# Mutations at the interface between a nanobody and a HigB toxin

The nanobody covered a surface of the toxin where helices lay beside a small group of strands. The helices presented a mixture of charged and nonpolar side chains, mainly to the nanobody's CDR3 loop, while the strands offered a largely hydrophobic patch to CDR2 and the framework. The target was a HigB family toxin from a type II toxin-antitoxin system of Alphaproteobacteria.

Target sequence: MRIIARNTITDFAANHPETRAPLEHWFRITKAAEWNTPQEVLASFSKSKVLNAERVRFEIGGGDYRLIAAFDFRRKIVFIKFIGTHAEYDRIDALTVSKH

Starting nanobody: EVQLVESGGGLVQAGGSLRLFCAASGFTFSDYDMAWLRQAPGKRREWVAYITTDGDIHYADSVRDRFTISRDNAKNTVSLQMNSLKPEDTAIYFCAAEKADVFSLGGSGGDGVHWGQGTQVTVSS

This is the structural model for those sequences.
Amino acid sequence: MRIIARNTITDFAANHPETRAPLEHWFRITKAAEWNTPQEVLASFSKSKVLNAERVRFEIGGGDYRLIAAFDFRRKIVFIKFIGTHAEYDRIDALTVSKH
Amino acid sequence: EVQLVESGGGLVQAGGSLRLFCAASGFTFSDYDMAWLRQAPGKRREWVAYITTDGDIHYADSVRDRFTISRDNAKNTVSLQMNSLKPEDTAIYFCAAEKADVFSLGGSGGDGVHWGQGTQVTVSS
Repeated sequence: MRIIARNTITDFAANHPETRAPLEHWFRITKAAEWNTPQEVLASFSKSKVLNAERVRFEIGGGDYRLIAAFDFRRKIVFIKFIGTHAEYDRIDALTVSKH
Repeated sequence: EVQLVESGGGLVQAGGSLRLFCAASGFTFSDYDMAWLRQAPGKRREWVAYITTDGDIHYADSVRDRFTISRDNAKNTVSLQMNSLKPEDTAIYFCAAEKADVFSLGGSGGDGVHWGQGTQVTVSS
């Protein structure tokens, strides 16, 4: 999948160095993937949660961090809508957030 | 040597317009997705506009319908037209290049991601 934008992840990892390895793992798998549905995403990330037809929430770093991605499965594009701590995630609307 | 050089920043009144430019050199420009990002003081750097190698365009929700990204592969440039500017658009604006076929995260100065030094945009009320 094409990931928009990689810099959102690299900037977060620079400020949270413990997240670099799990974010590298997420990025590598997602970049190589050709998913067609949210259910196919769960096959690669079993602890993730399908939020709606387009959005999936991921656990990063043993659950201390959350990543929300919106998927365009037809074009094979993934938009990073949120990345943050568990506490930051509790303060946002996961269905409508578009930056953090 | 890879370079991305932003220009066109400045001071503008709310409701005004600016056009940013980014000149690229030292890499095969047509192989890279191009982006504009911004960073306000004390905030995370956020992406605002993205244009793929194939010309597909995407915007952050906060700038949709106000900002327009374009690229010129013949001139190795990307631009950002910013209309209806608001005080919350005040930030340093960065040009970024991301190689489309790289499977590694890379990081700053890492494989497949390049950054400019930024240009200041200030919107006064």

All structures and binding outcomes were computed predictions, and none was checked by experiment. Each step mutated the best design so far, called the baseline. Residues were numbered sequentially along each chain, not by an antibody scheme.

## Ser104→Glu and Val113→Trp

Computed binding fell sharply with Ser104→Glu and Val113→Trp. In the baseline CDR3, Ser104 hydrogen-bonded to target Glu24 and Val113 rested against target Arg6, but the mutant could not be placed reliably. Repulsion between glutamates or the bulk of tryptophan could have been responsible.

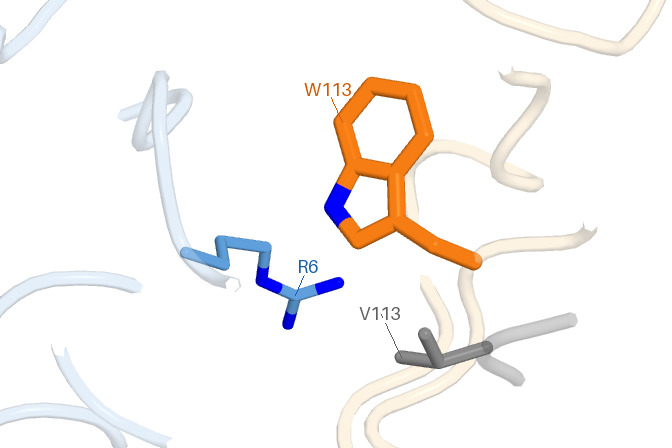
Val113→Trp beside target Arg6, with the old side chain in gray, the new one in orange and the target in blue. Only one of the repeated predictions is pictured each time, with dashes for its possible hydrogen bonds; the discussion ignores those that don't recur across predictions.

## Val102→Trp

Val102→Trp was predicted to be severely damaging. This CDR3 valine had only grazed target Arg6, Phe27 and Lys31, yet tryptophan left no dependable model of the complex. The large ring may have had too little room.

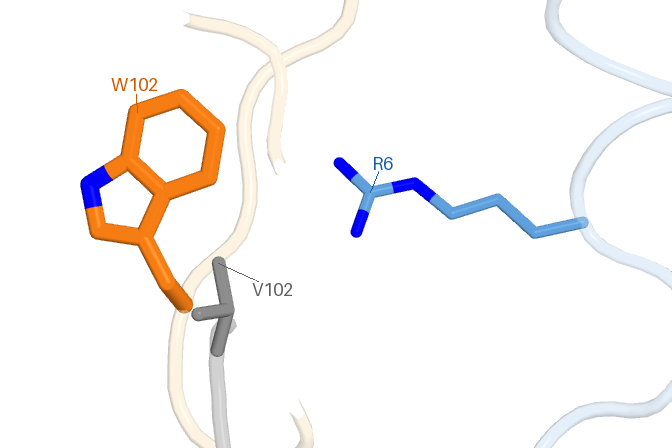
Val102→Trp with target Arg6.

## Asp111→Asn

Asp111→Asn came out far behind in the prediction. Asp111, in CDR3, had hydrogen-bonded to target Arg6 through its backbone, and the mutant had no convincing bound arrangement. Since asparagine offers the same backbone, that contact did not explain the loss.

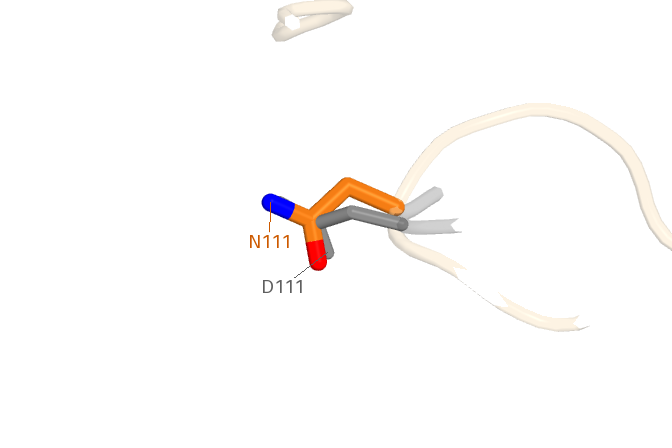
Asp111→Asn, with no target residue near enough to draw.

## Phe103→Ser

Phe103→Ser left computed binding about level and was not kept. The CDR3 phenylalanine had lain against target Lys31 and Ala32, whereas serine only brushed target Phe27 and Arg28. Neighbouring loop residues lost hydrogen bonds to target Lys31 and Glu24, but binder Glu98 gained one to target Asn7 and binder Val102 settled against target Arg6, perhaps in compensation.

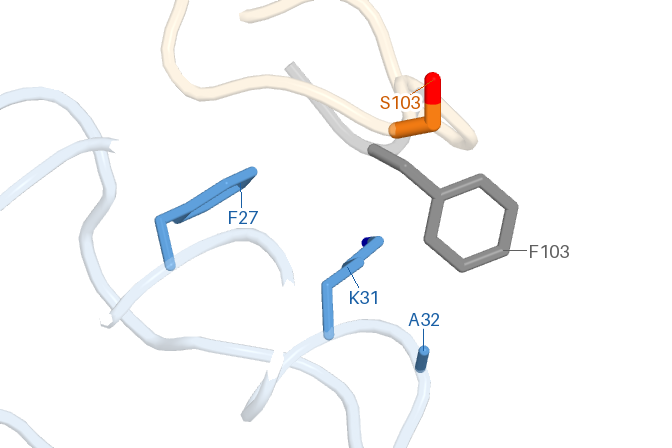
Phe103→Ser with target Phe27, Lys31 and Ala32.

## His58→Phe

His58→Phe raised computed binding and entered the baseline. In CDR2, phenylalanine kept the histidine's contacts with target Ile4, Ile77 and Phe79 and also reached target Arg75. A nonpolar ring probably suited this hydrophobic patch better than a polar imidazole. Elsewhere, binder Glu98 gained a hydrogen bond to target Asn7, and binder Leu105 met target Arg6.

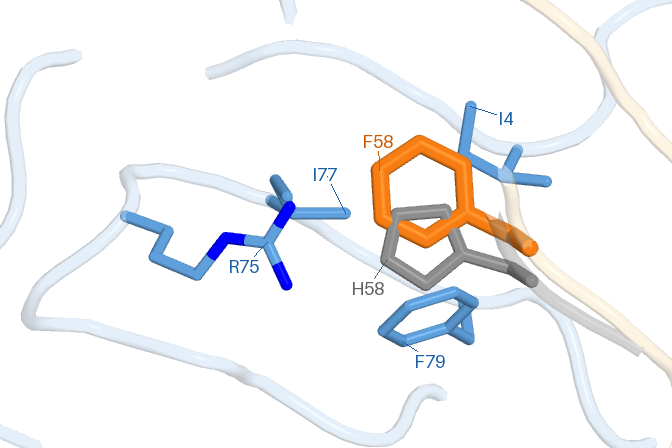
His58→Phe among target Ile4, Arg75, Ile77 and Phe79.

## Asp33→Glu and Leu105→Val

Together, Asp33→Glu and Leu105→Val lowered computed binding. The salt bridge from CDR1 position 33 switched from target Arg2 to Arg6. In CDR3, Leu105 had nestled among target Arg6, Ile9, Thr10, Leu23, Glu24 and Phe27, while valine lay against target Ala13, Ala14 and Arg20. The shorter side chain may have filled the original pocket poorly, although either mutation could have caused the decline.

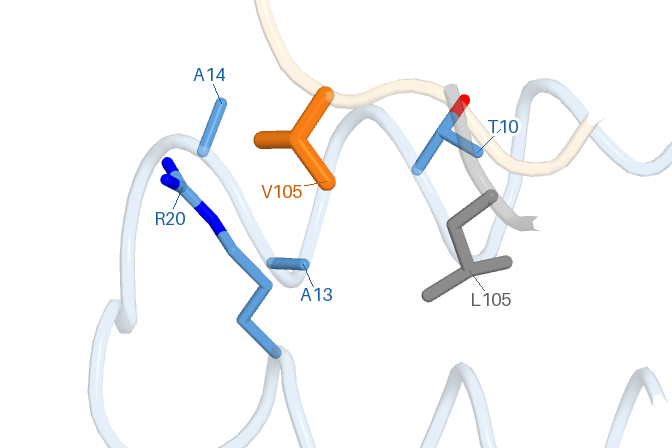
Leu105→Val with target Thr10, Ala13, Ala14 and Arg20, the old binder superimposed on the new pose.

## Phe103→Leu

Phe103→Leu was predicted to be advantageous and was carried forward. Leucine touched the same target residues as phenylalanine, Lys31 and Ala32, and a few contacts disappeared elsewhere, including that of binder Trp115 with target Asn7. A smaller aliphatic group may have fitted more comfortably, but the contacts gave no clear reason for the gain.

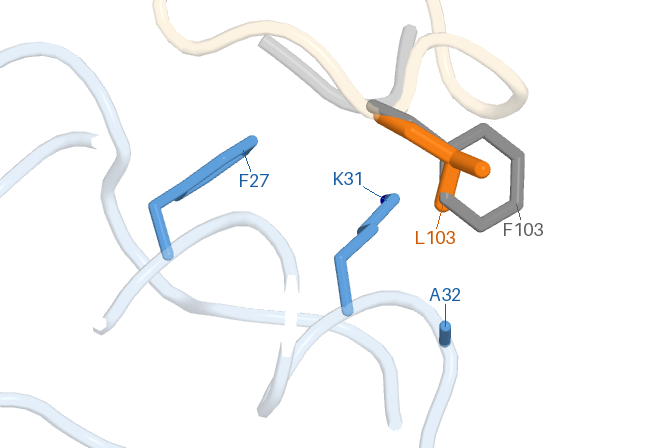
Phe103→Leu beside target Phe27, Lys31 and Ala32.

## Phe58→Tyr and Leu103→Phe

The design with Phe58→Tyr and Leu103→Phe fell behind in the prediction. Both positions kept their target partners: Ile4, Ile77 and Phe79 for the first, Lys31 and Ala32 for the second. Undoing the preceding step could have been enough to cause the loss, so the effect of the tyrosine hydroxyl remained unresolved.

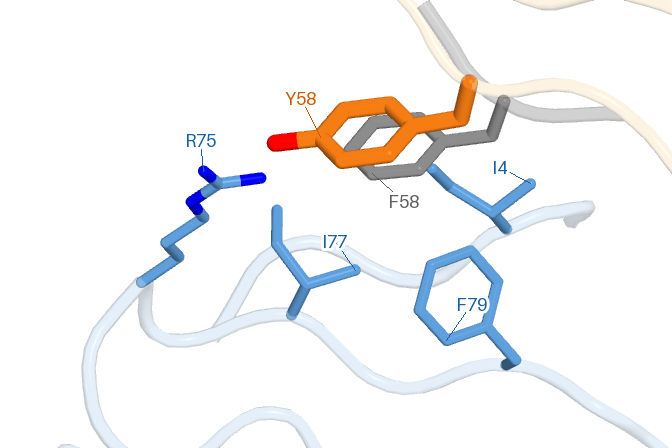
Phe58→Tyr among target Ile4, Arg75, Ile77 and Phe79.

## Ala100→Pro and Val113→Tyr

Computed binding went up with Ala100→Pro and Val113→Tyr, and both joined the baseline. Where valine had met only target Arg6, tyrosine extended across Arg6, Asn7 and Thr10 and hydrogen-bonded to the Asn7 backbone. Proline preserved the backbone hydrogen bond to target Lys31 and may have stiffened CDR3. Binder Glu98 also exchanged its hydrogen bonds to the target backbone for a salt bridge with target Arg6. Neither mutation was tested alone, so the gain belonged to the pair.

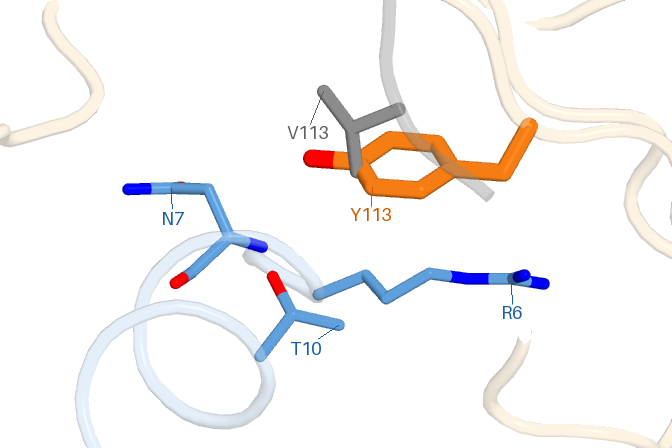
Val113→Tyr with target Arg6, Asn7 and Thr10.

## Asp33→Gln and Phe58→Leu

Asp33→Gln with Phe58→Leu was predicted to be tolerated, and the baseline stood. Glutamine gave up the salt bridge to target Arg2, while leucine held target Ile4 and Ile77 but lost Phe79. This suggested that neither the charge nor the aromatic ring was indispensable.

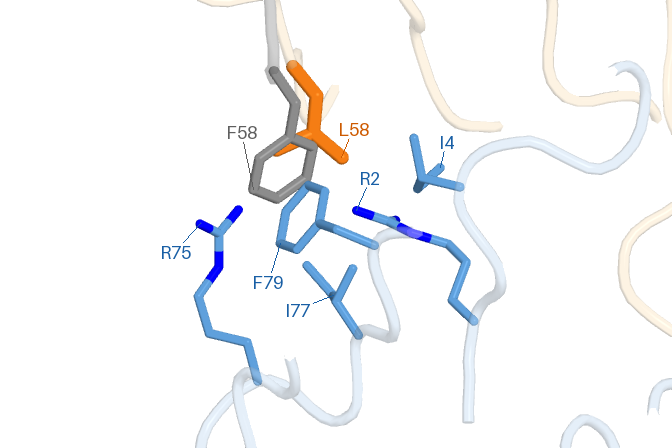
Phe58→Leu with target Arg2, Ile4, Arg75, Ile77 and Phe79.

## Glu98→Gln and Leu105→Phe

Combining Glu98→Gln with Leu105→Phe sent computed binding down. Glu98, in CDR3, had formed salt bridges with target Arg6 and Lys31; neutral glutamine lost both, though it still touched Arg6 and bonded to the backbone of target Ile3. Phenylalanine occupied much of the leucine's pocket, losing target Ile9 and the backbone hydrogen bonds to target Arg6 and Glu24. Lost charge and added bulk were both plausible causes.

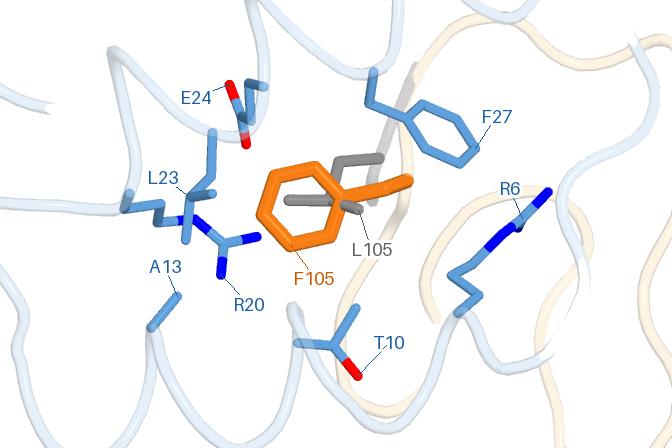
Leu105→Phe among target Arg6, Thr10, Ala13, Arg20, Leu23, Glu24 and Phe27.

## Glu98→Trp and Pro100→Ile

A large drop in computed binding followed Glu98→Trp and Pro100→Ile. Tryptophan lay against target Arg6 and Asn7 but could not replace the two salt bridges. Isoleucine retained the backbone bond to target Lys31, without proline's constraint on the loop. The result again pointed to the value of an acid at position 98, without isolating it.

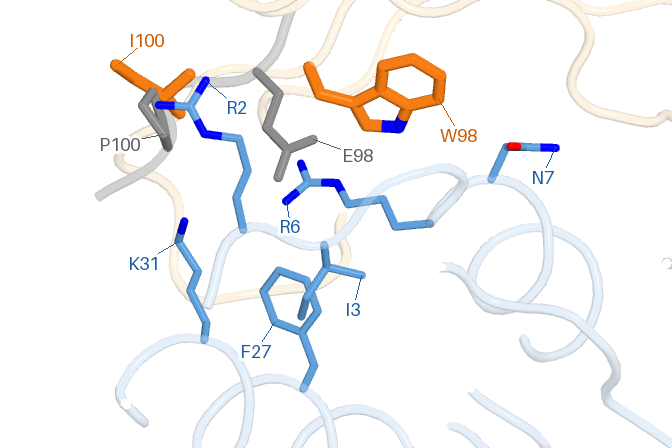
Glu98→Trp and Pro100→Ile with target Arg2, Ile3, Arg6, Asn7, Phe27 and Lys31.

## Leu103→Thr and Gly106→Ala

Leu103→Thr and Gly106→Ala came out about even in the prediction and were not adopted. Threonine contacted target Arg28 and Lys31 instead of Lys31 and Ala32. Farther along CDR3, alanine lost the glycine's backbone hydrogen bond to target Arg20. A small polar residue thus seemed acceptable at position 103, beside these charged side chains.

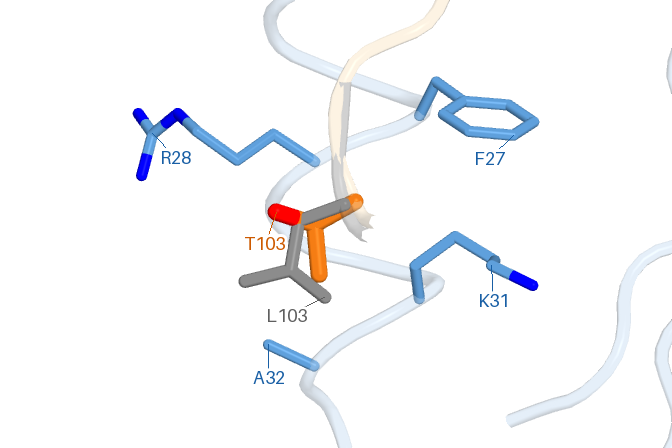
Leu103→Thr with target Phe27, Arg28, Lys31 and Ala32.

## Gly106→Ala

On its own, Gly106→Ala made little difference to computed binding, and glycine stayed. Alanine only skimmed target Arg6, Thr10 and Arg20, and binder Leu105 lost its contact with target Arg20 and its backbone bond to target Glu24. The hydrogen bond from binder Gly106 to target Arg20 therefore appeared dispensable.

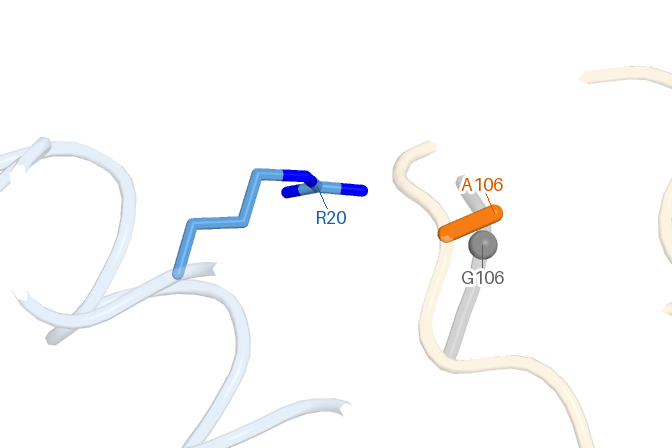
Gly106→Ala beside target Arg20.

## Leu105→Pro

Leu105→Pro was tolerated in the prediction but did not displace the baseline. Proline still sat against target Arg6, Ile9, Glu24 and Phe27, although it lacked the leucine's backbone hydrogen bonds and its contacts with target Thr10 and Arg20. Filling the core of the pocket may have sufficed, perhaps helped by a restored backbone bond from binder Lys99 to target Arg6.

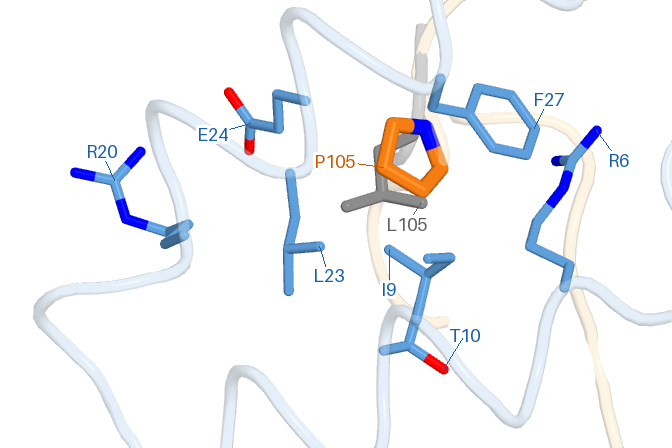
Leu105→Pro among target Arg6, Ile9, Thr10, Arg20, Leu23, Glu24 and Phe27.

## Ile57→Thr

Computed binding held steady with Ile57→Thr, which was not retained. Neither residue at this CDR2 position made a lasting contact with the target, consistent with the lack of effect.

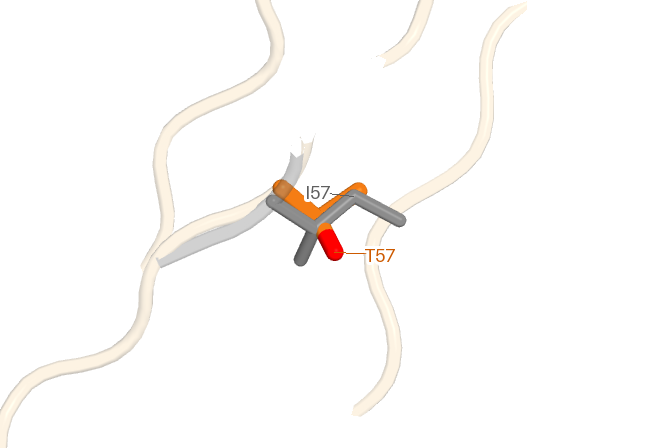
Ile57→Thr, with no target residue close enough to show.

## Asp111→Pro

Asp111→Pro was predicted to be neutral, leaving the baseline in place. Both residues made only glancing contact with target Arg6. This baseline evidently did not need a negative charge here, so the earlier loss with asparagine may have reflected loop conformation or the different background.

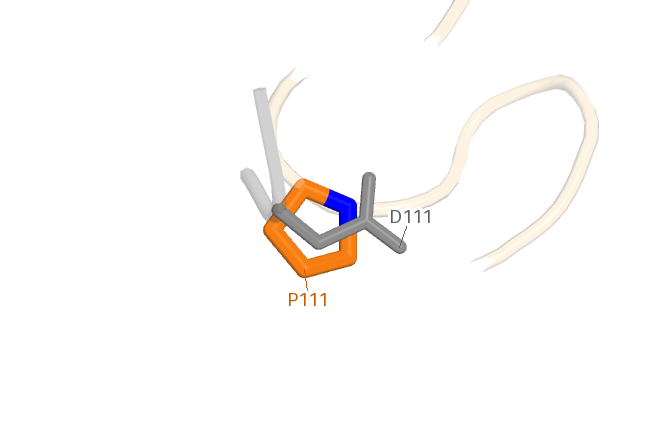
Asp111→Pro, with no target residue within drawing range.

## Leu103→Phe and Leu105→Pro

Leu103→Phe with Leu105→Pro was predicted to be damaging. The binder shifted: residue 103 left target Lys31 and Ala32 for the pocket of target Ile9, Leu23, Glu24 and Phe27, and proline moved out to target Ala13 and Arg20. Since proline alone had been tolerated, the phenylalanine was implicated, possibly as a competitor for the pocket.

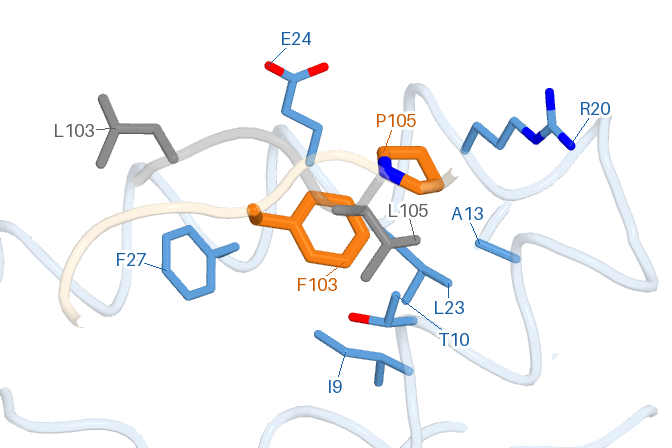
Leu103→Phe and Leu105→Pro with target Ile9, Thr10, Ala13, Arg20, Leu23, Glu24 and Phe27, the old binder superimposed on the new pose.

## His58→Phe, Ala100→Pro, Phe103→Leu and Val113→Tyr together

The best design carried these four mutations. It came out far ahead of the starting nanobody in the prediction, and its interface was modelled with moderate confidence.

Final nanobody: EVQLVESGGGLVQAGGSLRLFCAASGFTFSDYDMAWLRQAPGKRREWVAYITTDGDIFYADSVRDRFTISRDNAKNTVSLQMNSLKPEDTAIYFCAAEKPDVLSLGGSGGDGYHWGQGTQVTVSS

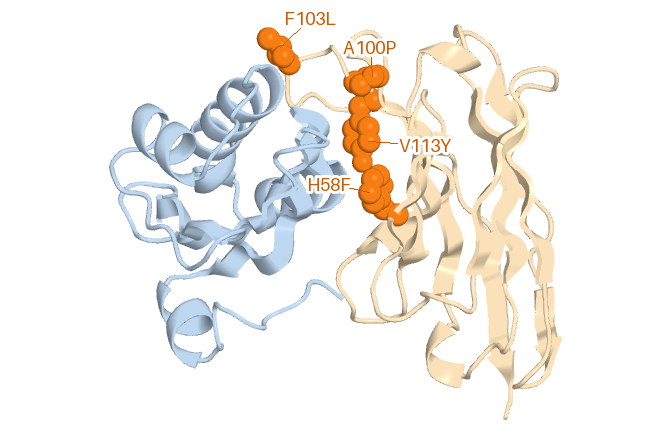
The final complex, with the target in pale blue, the binder in pale orange and the side chains that differ from the start as orange spheres.

On the target's strands, the predictions favored nonpolar cover for Ile4, Ile77 and Phe79, supplied by binder Trp47, Tyr50 and position 58. Phenylalanine there outperformed histidine, and leucine was tolerated in a paired step. The nearby salt bridge from binder Asp33 to target Arg2 seemed optional. Framework Arg44 and Arg45 also contacted the target but were never varied.

On the helices, the favored CDR3 surrounded target Arg6. It placed an acid at position 98 to pair with target Arg6 and Lys31, and leucine or proline at 105 against target Ile9 and Phe27, although the evidence against other residues at these positions came from paired mutations. The predictions also preferred leucine to phenylalanine at 103, and favored Pro100 together with Tyr113. They argued against tryptophan at 102, asparagine at 111, glutamate at 104 combined with tryptophan at 113, and combinations that removed the charge at 98 or moved residue 105 out of its pocket.